# Minibinder variants against a CheY-like receiver domain

The target was a CheY-like response regulator receiver domain protein from *Desulfatibacillum*.

Target sequence: MDMPEILIIDDEKEICTIFKMTLERAGYSVRAAQDGDEGIRLLKEKPVDLLIVDIIMPDKDGIETIVETRKNSPHVKIMAVSGGGRISSNEYLRMAKTLGANVTLEKPVTRDVLLSTVKELLG

Starting binder: SERLDEILDEFLEALKRLLERGGSPEEVEEIFERYLRRVRREAKNEEEALSFESRLKPPMEVVKRIVRRR

All structures and outcomes here were computed from models of the binding interface, not measured.

## Leu8Glu and Leu19His

Swapping Leu8Glu and Leu19His into the binder's first helix made predicted affinity fall sharply. The leucines had rested against the target's Arg94 and Leu99, respectively, and the variant could not be placed reliably. Polar replacements probably suited these nonpolar contacts poorly, though either swap could have been responsible.

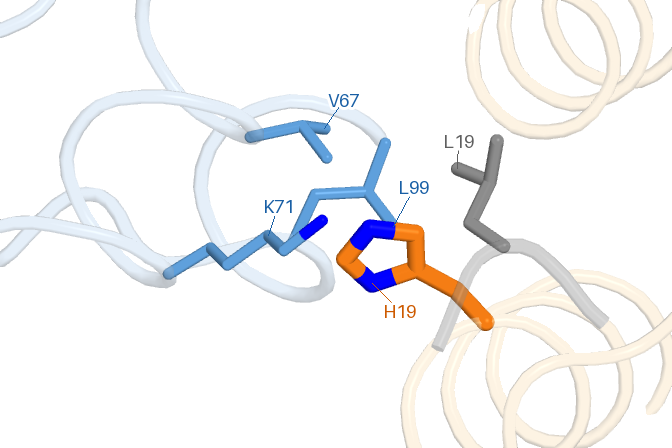
Leu19His near the target's Val67, Lys71 and Leu99, with the old side chain gray, the new one orange and target residues blue. Each close-up shows one of several predicted models, with close polar atoms joined by dashes; only those that persist from model to model count as bonds in the text.

## Asp5Val and Arg69Phe

With Asp5Val and Arg69Phe, the binder was less likely to bind, by the model. Position 5 only grazed the target's Arg94 either way. Arg69, in the third helix, had formed a salt bridge with the target's Glu64, whereas phenylalanine found no stable contact. Losing that charge pair was the likelier cause.

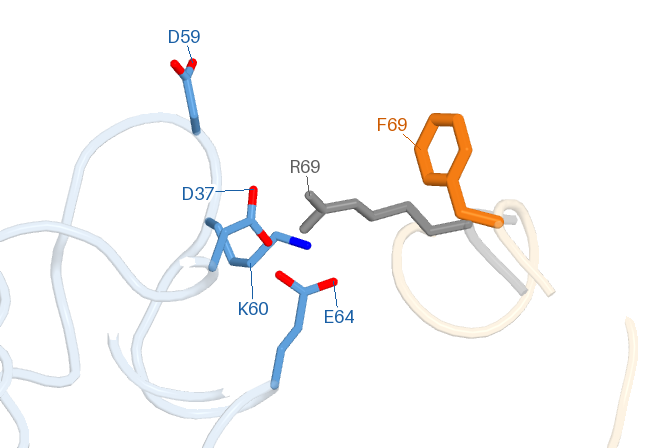
Arg69Phe with the target's Asp59, Lys60 and Glu64.

## Leu19Arg and Arg65Val

Leu19Arg with Arg65Val brought a large fall in predicted affinity. The swaps put a charge where leucine had met the target's Leu99 and removed the arginine that had paired with its Asp61. The modelled pose was too uncertain to show which mattered.

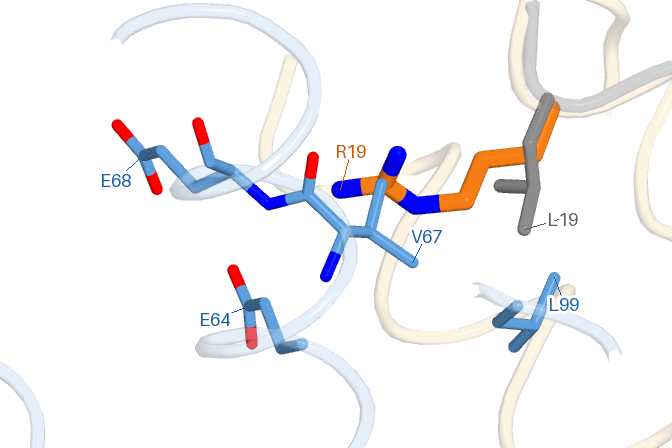
Leu19Arg, laid onto the earlier design's pose, near the target's Glu64, Val67, Glu68 and Leu99.

## Pro58Ser

Pro58Ser left predicted affinity about level. The proline ring in the third helix had leaned on the target's Tyr92, which serine hardly reached, so this contact seemed to contribute little. The starting binder remained the working design.

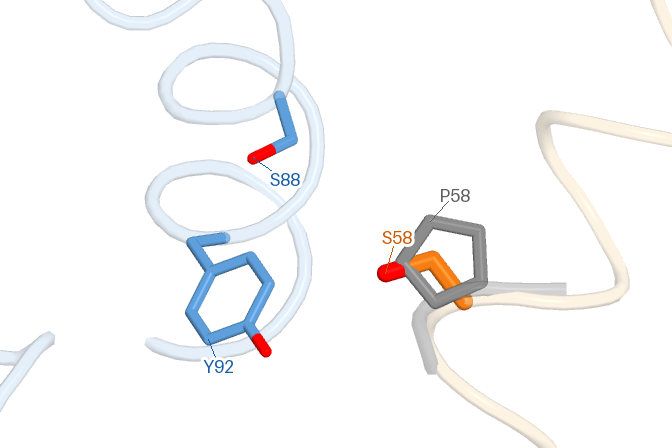
Pro58Ser beside the target's Ser88 and Tyr92.

## Asp5Gln and Arg70Leu

Predicted affinity fell with Asp5Gln and Arg70Leu. Gln5 lay closer against the target's Arg94 than aspartate had, but the binder's Leu8 lost its contact there. At the binder's tail, leucine gave up arginine's faint touch on the target's Val67. Glutamine may have traded a better contact for a poorer one.

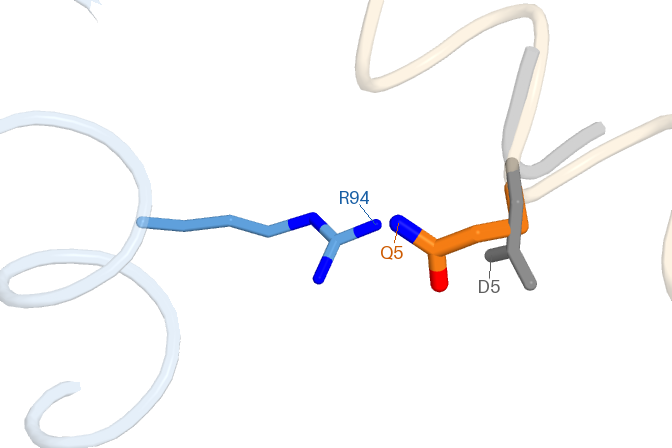
Asp5Gln beside the target's Arg94.

## Leu12Tyr and Ile66Ala

The model rated the Leu12Tyr and Ile66Ala variant less likely to bind, and gave it no dependable pose. Leu12 had nestled among the target's Arg94, Met95 and Thr98, and Ile66 had lain against its Glu64. Tyrosine may have crowded the first site, or alanine left a gap at the second.

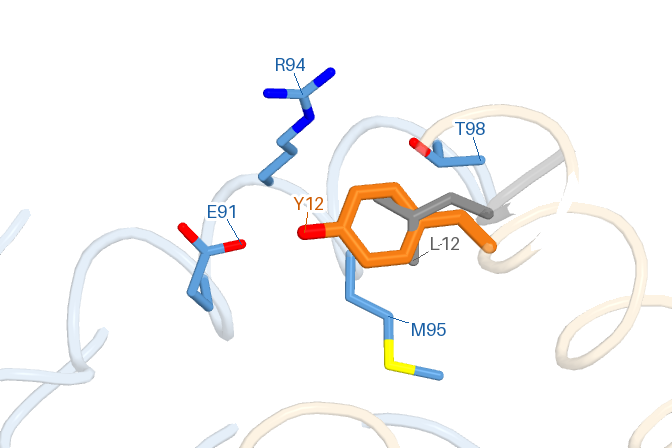
Leu12Tyr among the target's Glu91, Arg94, Met95 and Thr98.

## Glu13His and Arg65Ser

Glu13His and Arg65Ser made little difference to predicted affinity and were not kept. His13 settled against the target's Thr98, which glutamate had only brushed, while Ser65 lost the salt bridge to the target's Asp61. Either both changes were minor or they cancelled.

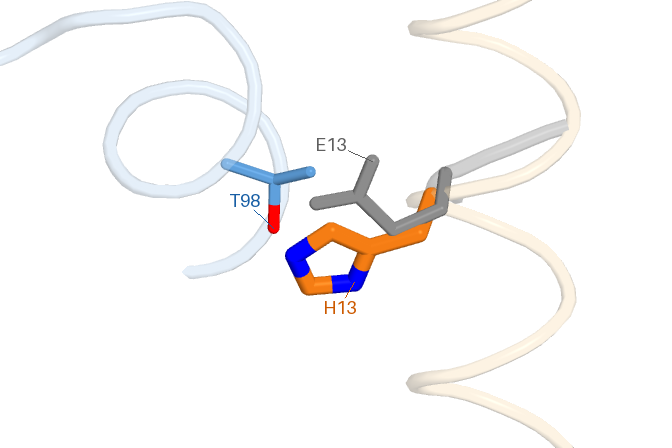
Glu13His next to the target's Thr98.

## Pro59Leu and Arg69Lys

Predicted affinity rose with Pro59Leu and Arg69Lys, and this variant became the working design. Pro59 had touched only the target's Met95, but leucine also reached Glu91 and Tyr92, although the binder's Val62 slipped off Met95. Lys69 preserved the salt bridge to the target's Glu64. Broader nonpolar packing at position 59 was a plausible explanation, though the swaps came together.

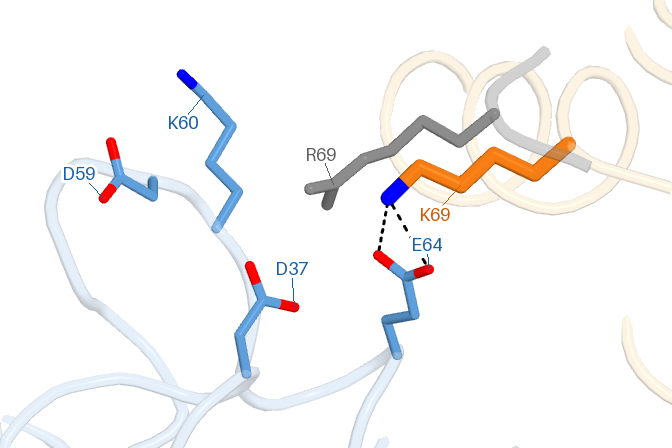
Arg69Lys with the target's Asp59, Lys60 and Glu64.

## Glu13Lys and Leu59Tyr

Glu13Lys and Leu59Tyr made the binder far less likely to bind, by the model. Position 13 stayed at the fringe of the target's Thr98. Tyr59 hydrogen-bonded to the target's Glu91, including its backbone, but lost leucine's contact with Tyr92, and the binder's Arg55 stopped packing against Glu91. The new hydrogen bonds apparently could not offset poorer packing or the charge reversal at 13.

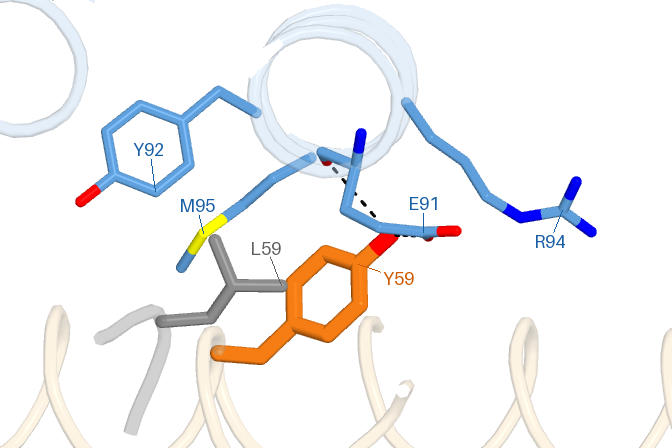
Leu59Tyr among the target's Glu91, Tyr92, Arg94 and Met95.

## Arg55Gln and Arg65Gln

Predicted affinity dropped steeply with Arg55Gln and Arg65Gln. Gln55 still touched the target's Glu91 but could not form arginine's salt bridge. The binder's Leu12 and Leu19 also came away from the target's Thr98 and Leu99. Position 65 had no lasting contact before or after, which pointed to the lost charge at 55.

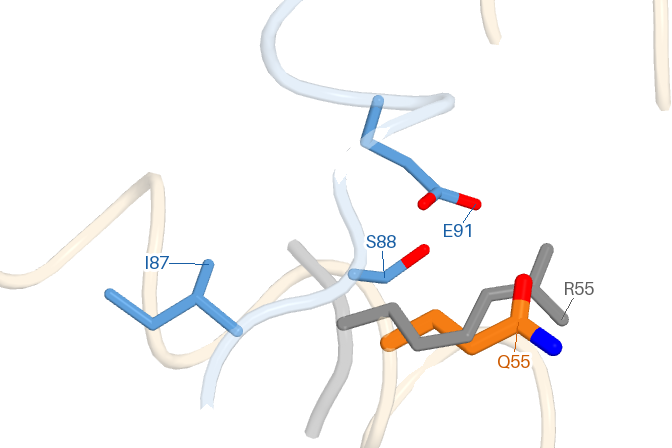
Arg55Gln near the target's Ile87, Ser88 and Glu91.

## Lys69Arg

Reverting with Lys69Arg left predicted affinity essentially unchanged, so lysine stayed. Both residues lay against the target's Glu64 and formed a salt bridge with it. Either positive side chain seemed to serve, which suggested that Pro59Leu had supplied the earlier gain.

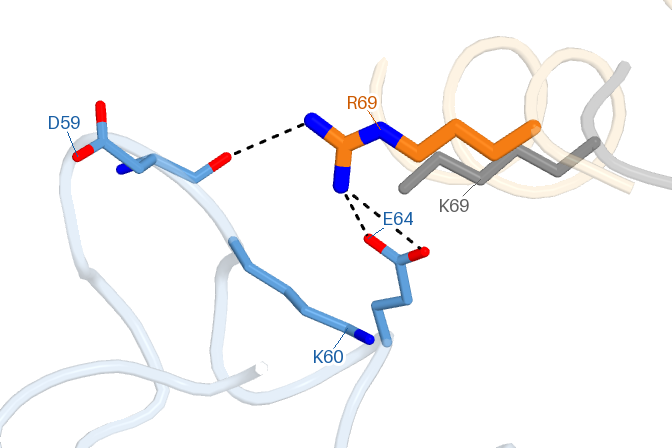
Lys69Arg with the target's Asp59, Lys60 and Glu64.

## Glu13Arg and Leu59Phe

Glu13Arg together with Leu59Phe lowered predicted affinity. Phe59 met the same target residues as leucine (Glu91, Tyr92 and Met95), and position 13 still only skimmed the target's Thr98, so the contacts did not explain the fall. As with tyrosine, an aromatic ring at 59 arrived alongside a positive charge at 13, and their effects could not be separated.

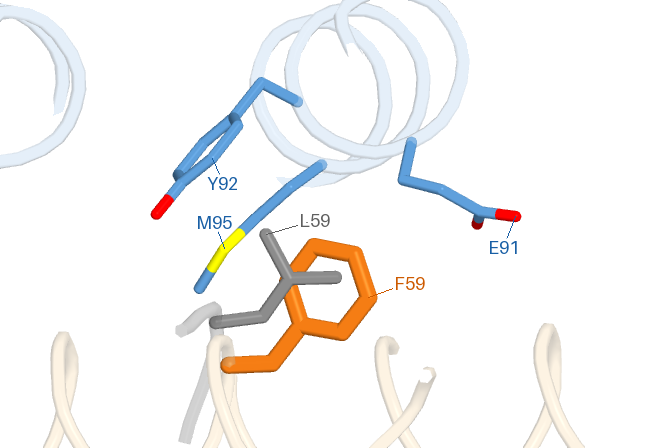
Leu59Phe against the target's Glu91, Tyr92 and Met95.

## Arg55Trp

By the model, Arg55Trp alone made binding much less likely. Tryptophan spread over the target's Ser88, Glu91 and Tyr92 but gave up the salt bridge to Glu91. The binder's Leu59 lost the target's Tyr92, and Leu19 lost its Leu99. Together with the glutamine variant, this suggested that position 55 needed positive charge more than extra surface.

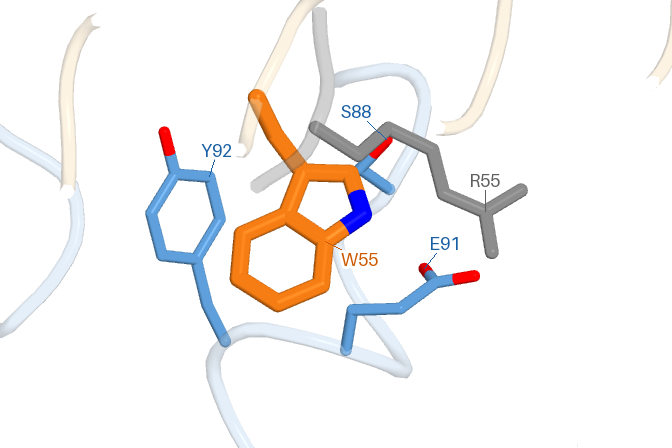
Arg55Trp with the target's Ser88, Glu91 and Tyr92, the old binder laid onto the new pose.

## Asp5Gln and Leu19Tyr

Combining Asp5Gln with Leu19Tyr caused predicted affinity to fall. Tyr19 kept leucine's contact with the target's Leu99, and position 5 remained marginal to its Arg94. The binder's Leu15, Leu56 and Ile66 gained contacts, but Leu8 left the target's Arg94 and Leu12 left its Thr98. The larger ring may have shifted the first helix, although Leu8 had also lost contact in the earlier Gln5 variant.

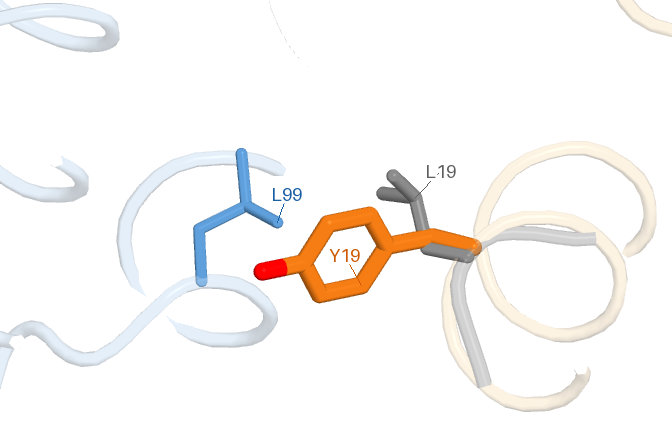
Leu19Tyr beside the target's Leu99, the old binder laid onto the new pose.

## Val62Thr

Val62Thr raised predicted affinity and was carried into the working design. Valine, in the third helix, had sat against the target's Ile63 and Tyr92. Threonine, similar in shape but bearing a hydroxyl, hydrogen-bonded to Tyr92 and touched the target's Asp61 instead of Ile63. That bond probably helped, as may new contacts from the binder's Leu15, Leu56 and Pro58, even though Leu19 drew away from the target's Leu99.

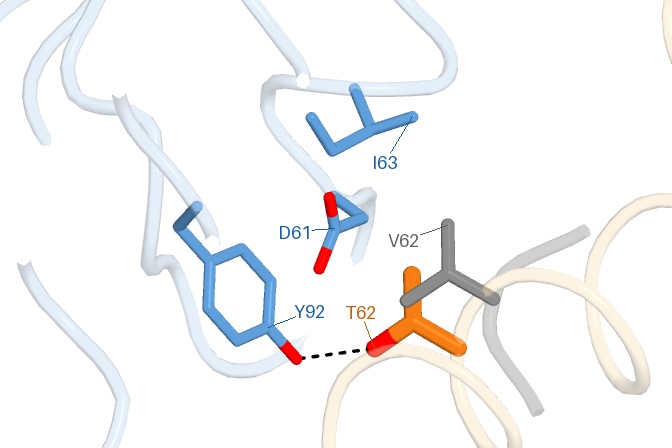
Val62Thr among the target's Asp61, Ile63 and Tyr92.

## Leu12Asn

The Leu12Asn variant was less likely to bind, by the model. Asparagine still touched the target's Met95 and Thr98 but lost Arg94, and a salt bridge that the binder's Asp5 had by then formed with Arg94 also went. A shorter, polar side chain probably filled this largely nonpolar site less well.

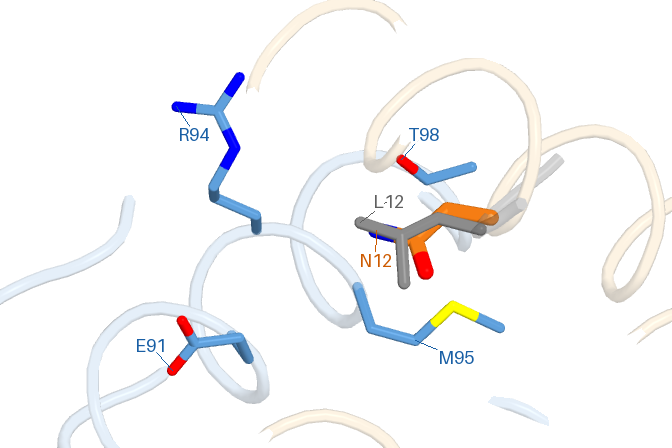
Leu12Asn among the target's Glu91, Arg94, Met95 and Thr98.

## Lys16Gln and Leu56Asp

Lys16Gln and Leu56Asp sent predicted affinity far down, leaving no trustworthy pose. Lys16 had stretched across the target's Thr98 and Leu99, and Leu56 had rested on its Glu91. Aspartate beside that glutamate could have been repelled, but the shorter side chain at 16 may also have counted.

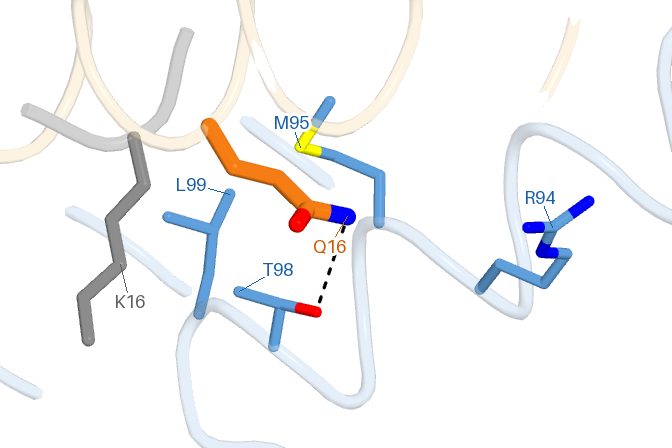
Lys16Gln near the target's Arg94, Met95, Thr98 and Leu99.

## Arg70Lys

Predicted affinity held roughly steady with Arg70Lys, which was not kept. The binder's terminal arginine had scarcely touched the target's Val67, and lysine lay near the like-charged Lys71 of the target. This position seemed too peripheral for so conservative a swap to matter.

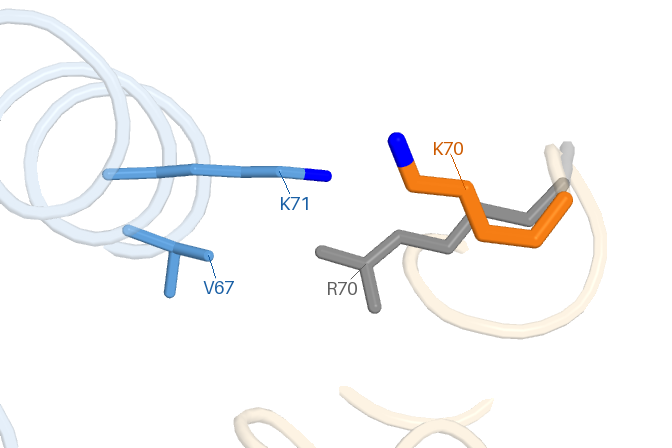
Arg70Lys near the target's Val67 and Lys71.

## Asp5Glu and Leu8Phe

With Asp5Glu and Leu8Phe, predicted affinity rose, and both swaps joined the working design. Glu5 kept the salt bridge to the target's Arg94, while Phe8 covered its Glu91 as well as Arg94. The binder's Leu19 and Pro58 regained the target's Leu99 and Tyr92, though Leu15 and Leu56 lost their contacts. The broader ring or the longer acid could have helped, and neither was tested alone.

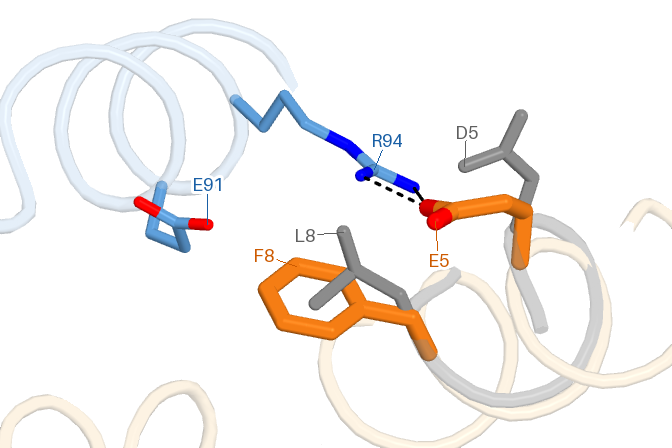
Leu8Phe and Asp5Glu with the target's Glu91 and Arg94.

## The final design

The best design carried Asp5Glu, Leu8Phe, Pro59Leu, Val62Thr and Arg69Lys. Its predicted affinity was far above that of the starting binder, and its interface was modelled with confidence.

Final sequence: SERLEEIFDEFLEALKRLLERGGSPEEVEEIFERYLRRVRREAKNEEEALSFESRLKPLMETVKRIVRKR

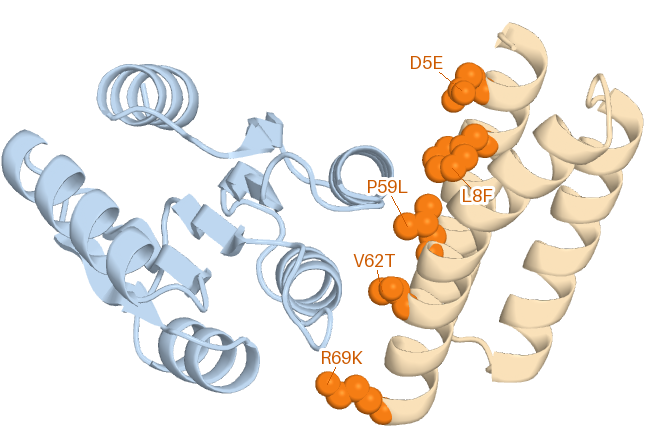
The whole final complex, with the target pale blue, the binder pale orange and side chains that differ from the start as orange spheres.

## What this target wants from a binder

The predictions favored nonpolar packing around the target's Tyr92, Met95, Thr98 and Leu99, flanked by matched charges. On the binder's first helix, that meant leucine at 12 and 19, phenylalanine at 8, a long lysine at 16, and acids at 5 and 9 facing the target's Arg94. On the third helix, they favored arginine at 55 for the target's Glu91, leucine at 59, threonine at 62 to hydrogen-bond with its Tyr92, and isoleucine at 66 with lysine or arginine at 69 for its Glu64. Binder positions 58 and 65 tolerated serine.

The clearest changes to avoid, by the model, were losing the charge at binder position 55 and putting a short polar residue at 12. Acids at 8 or 56, replacements for Leu19, phenylalanine at 69, and aromatics at 12 or 59 also fared badly, though only in combination with other swaps.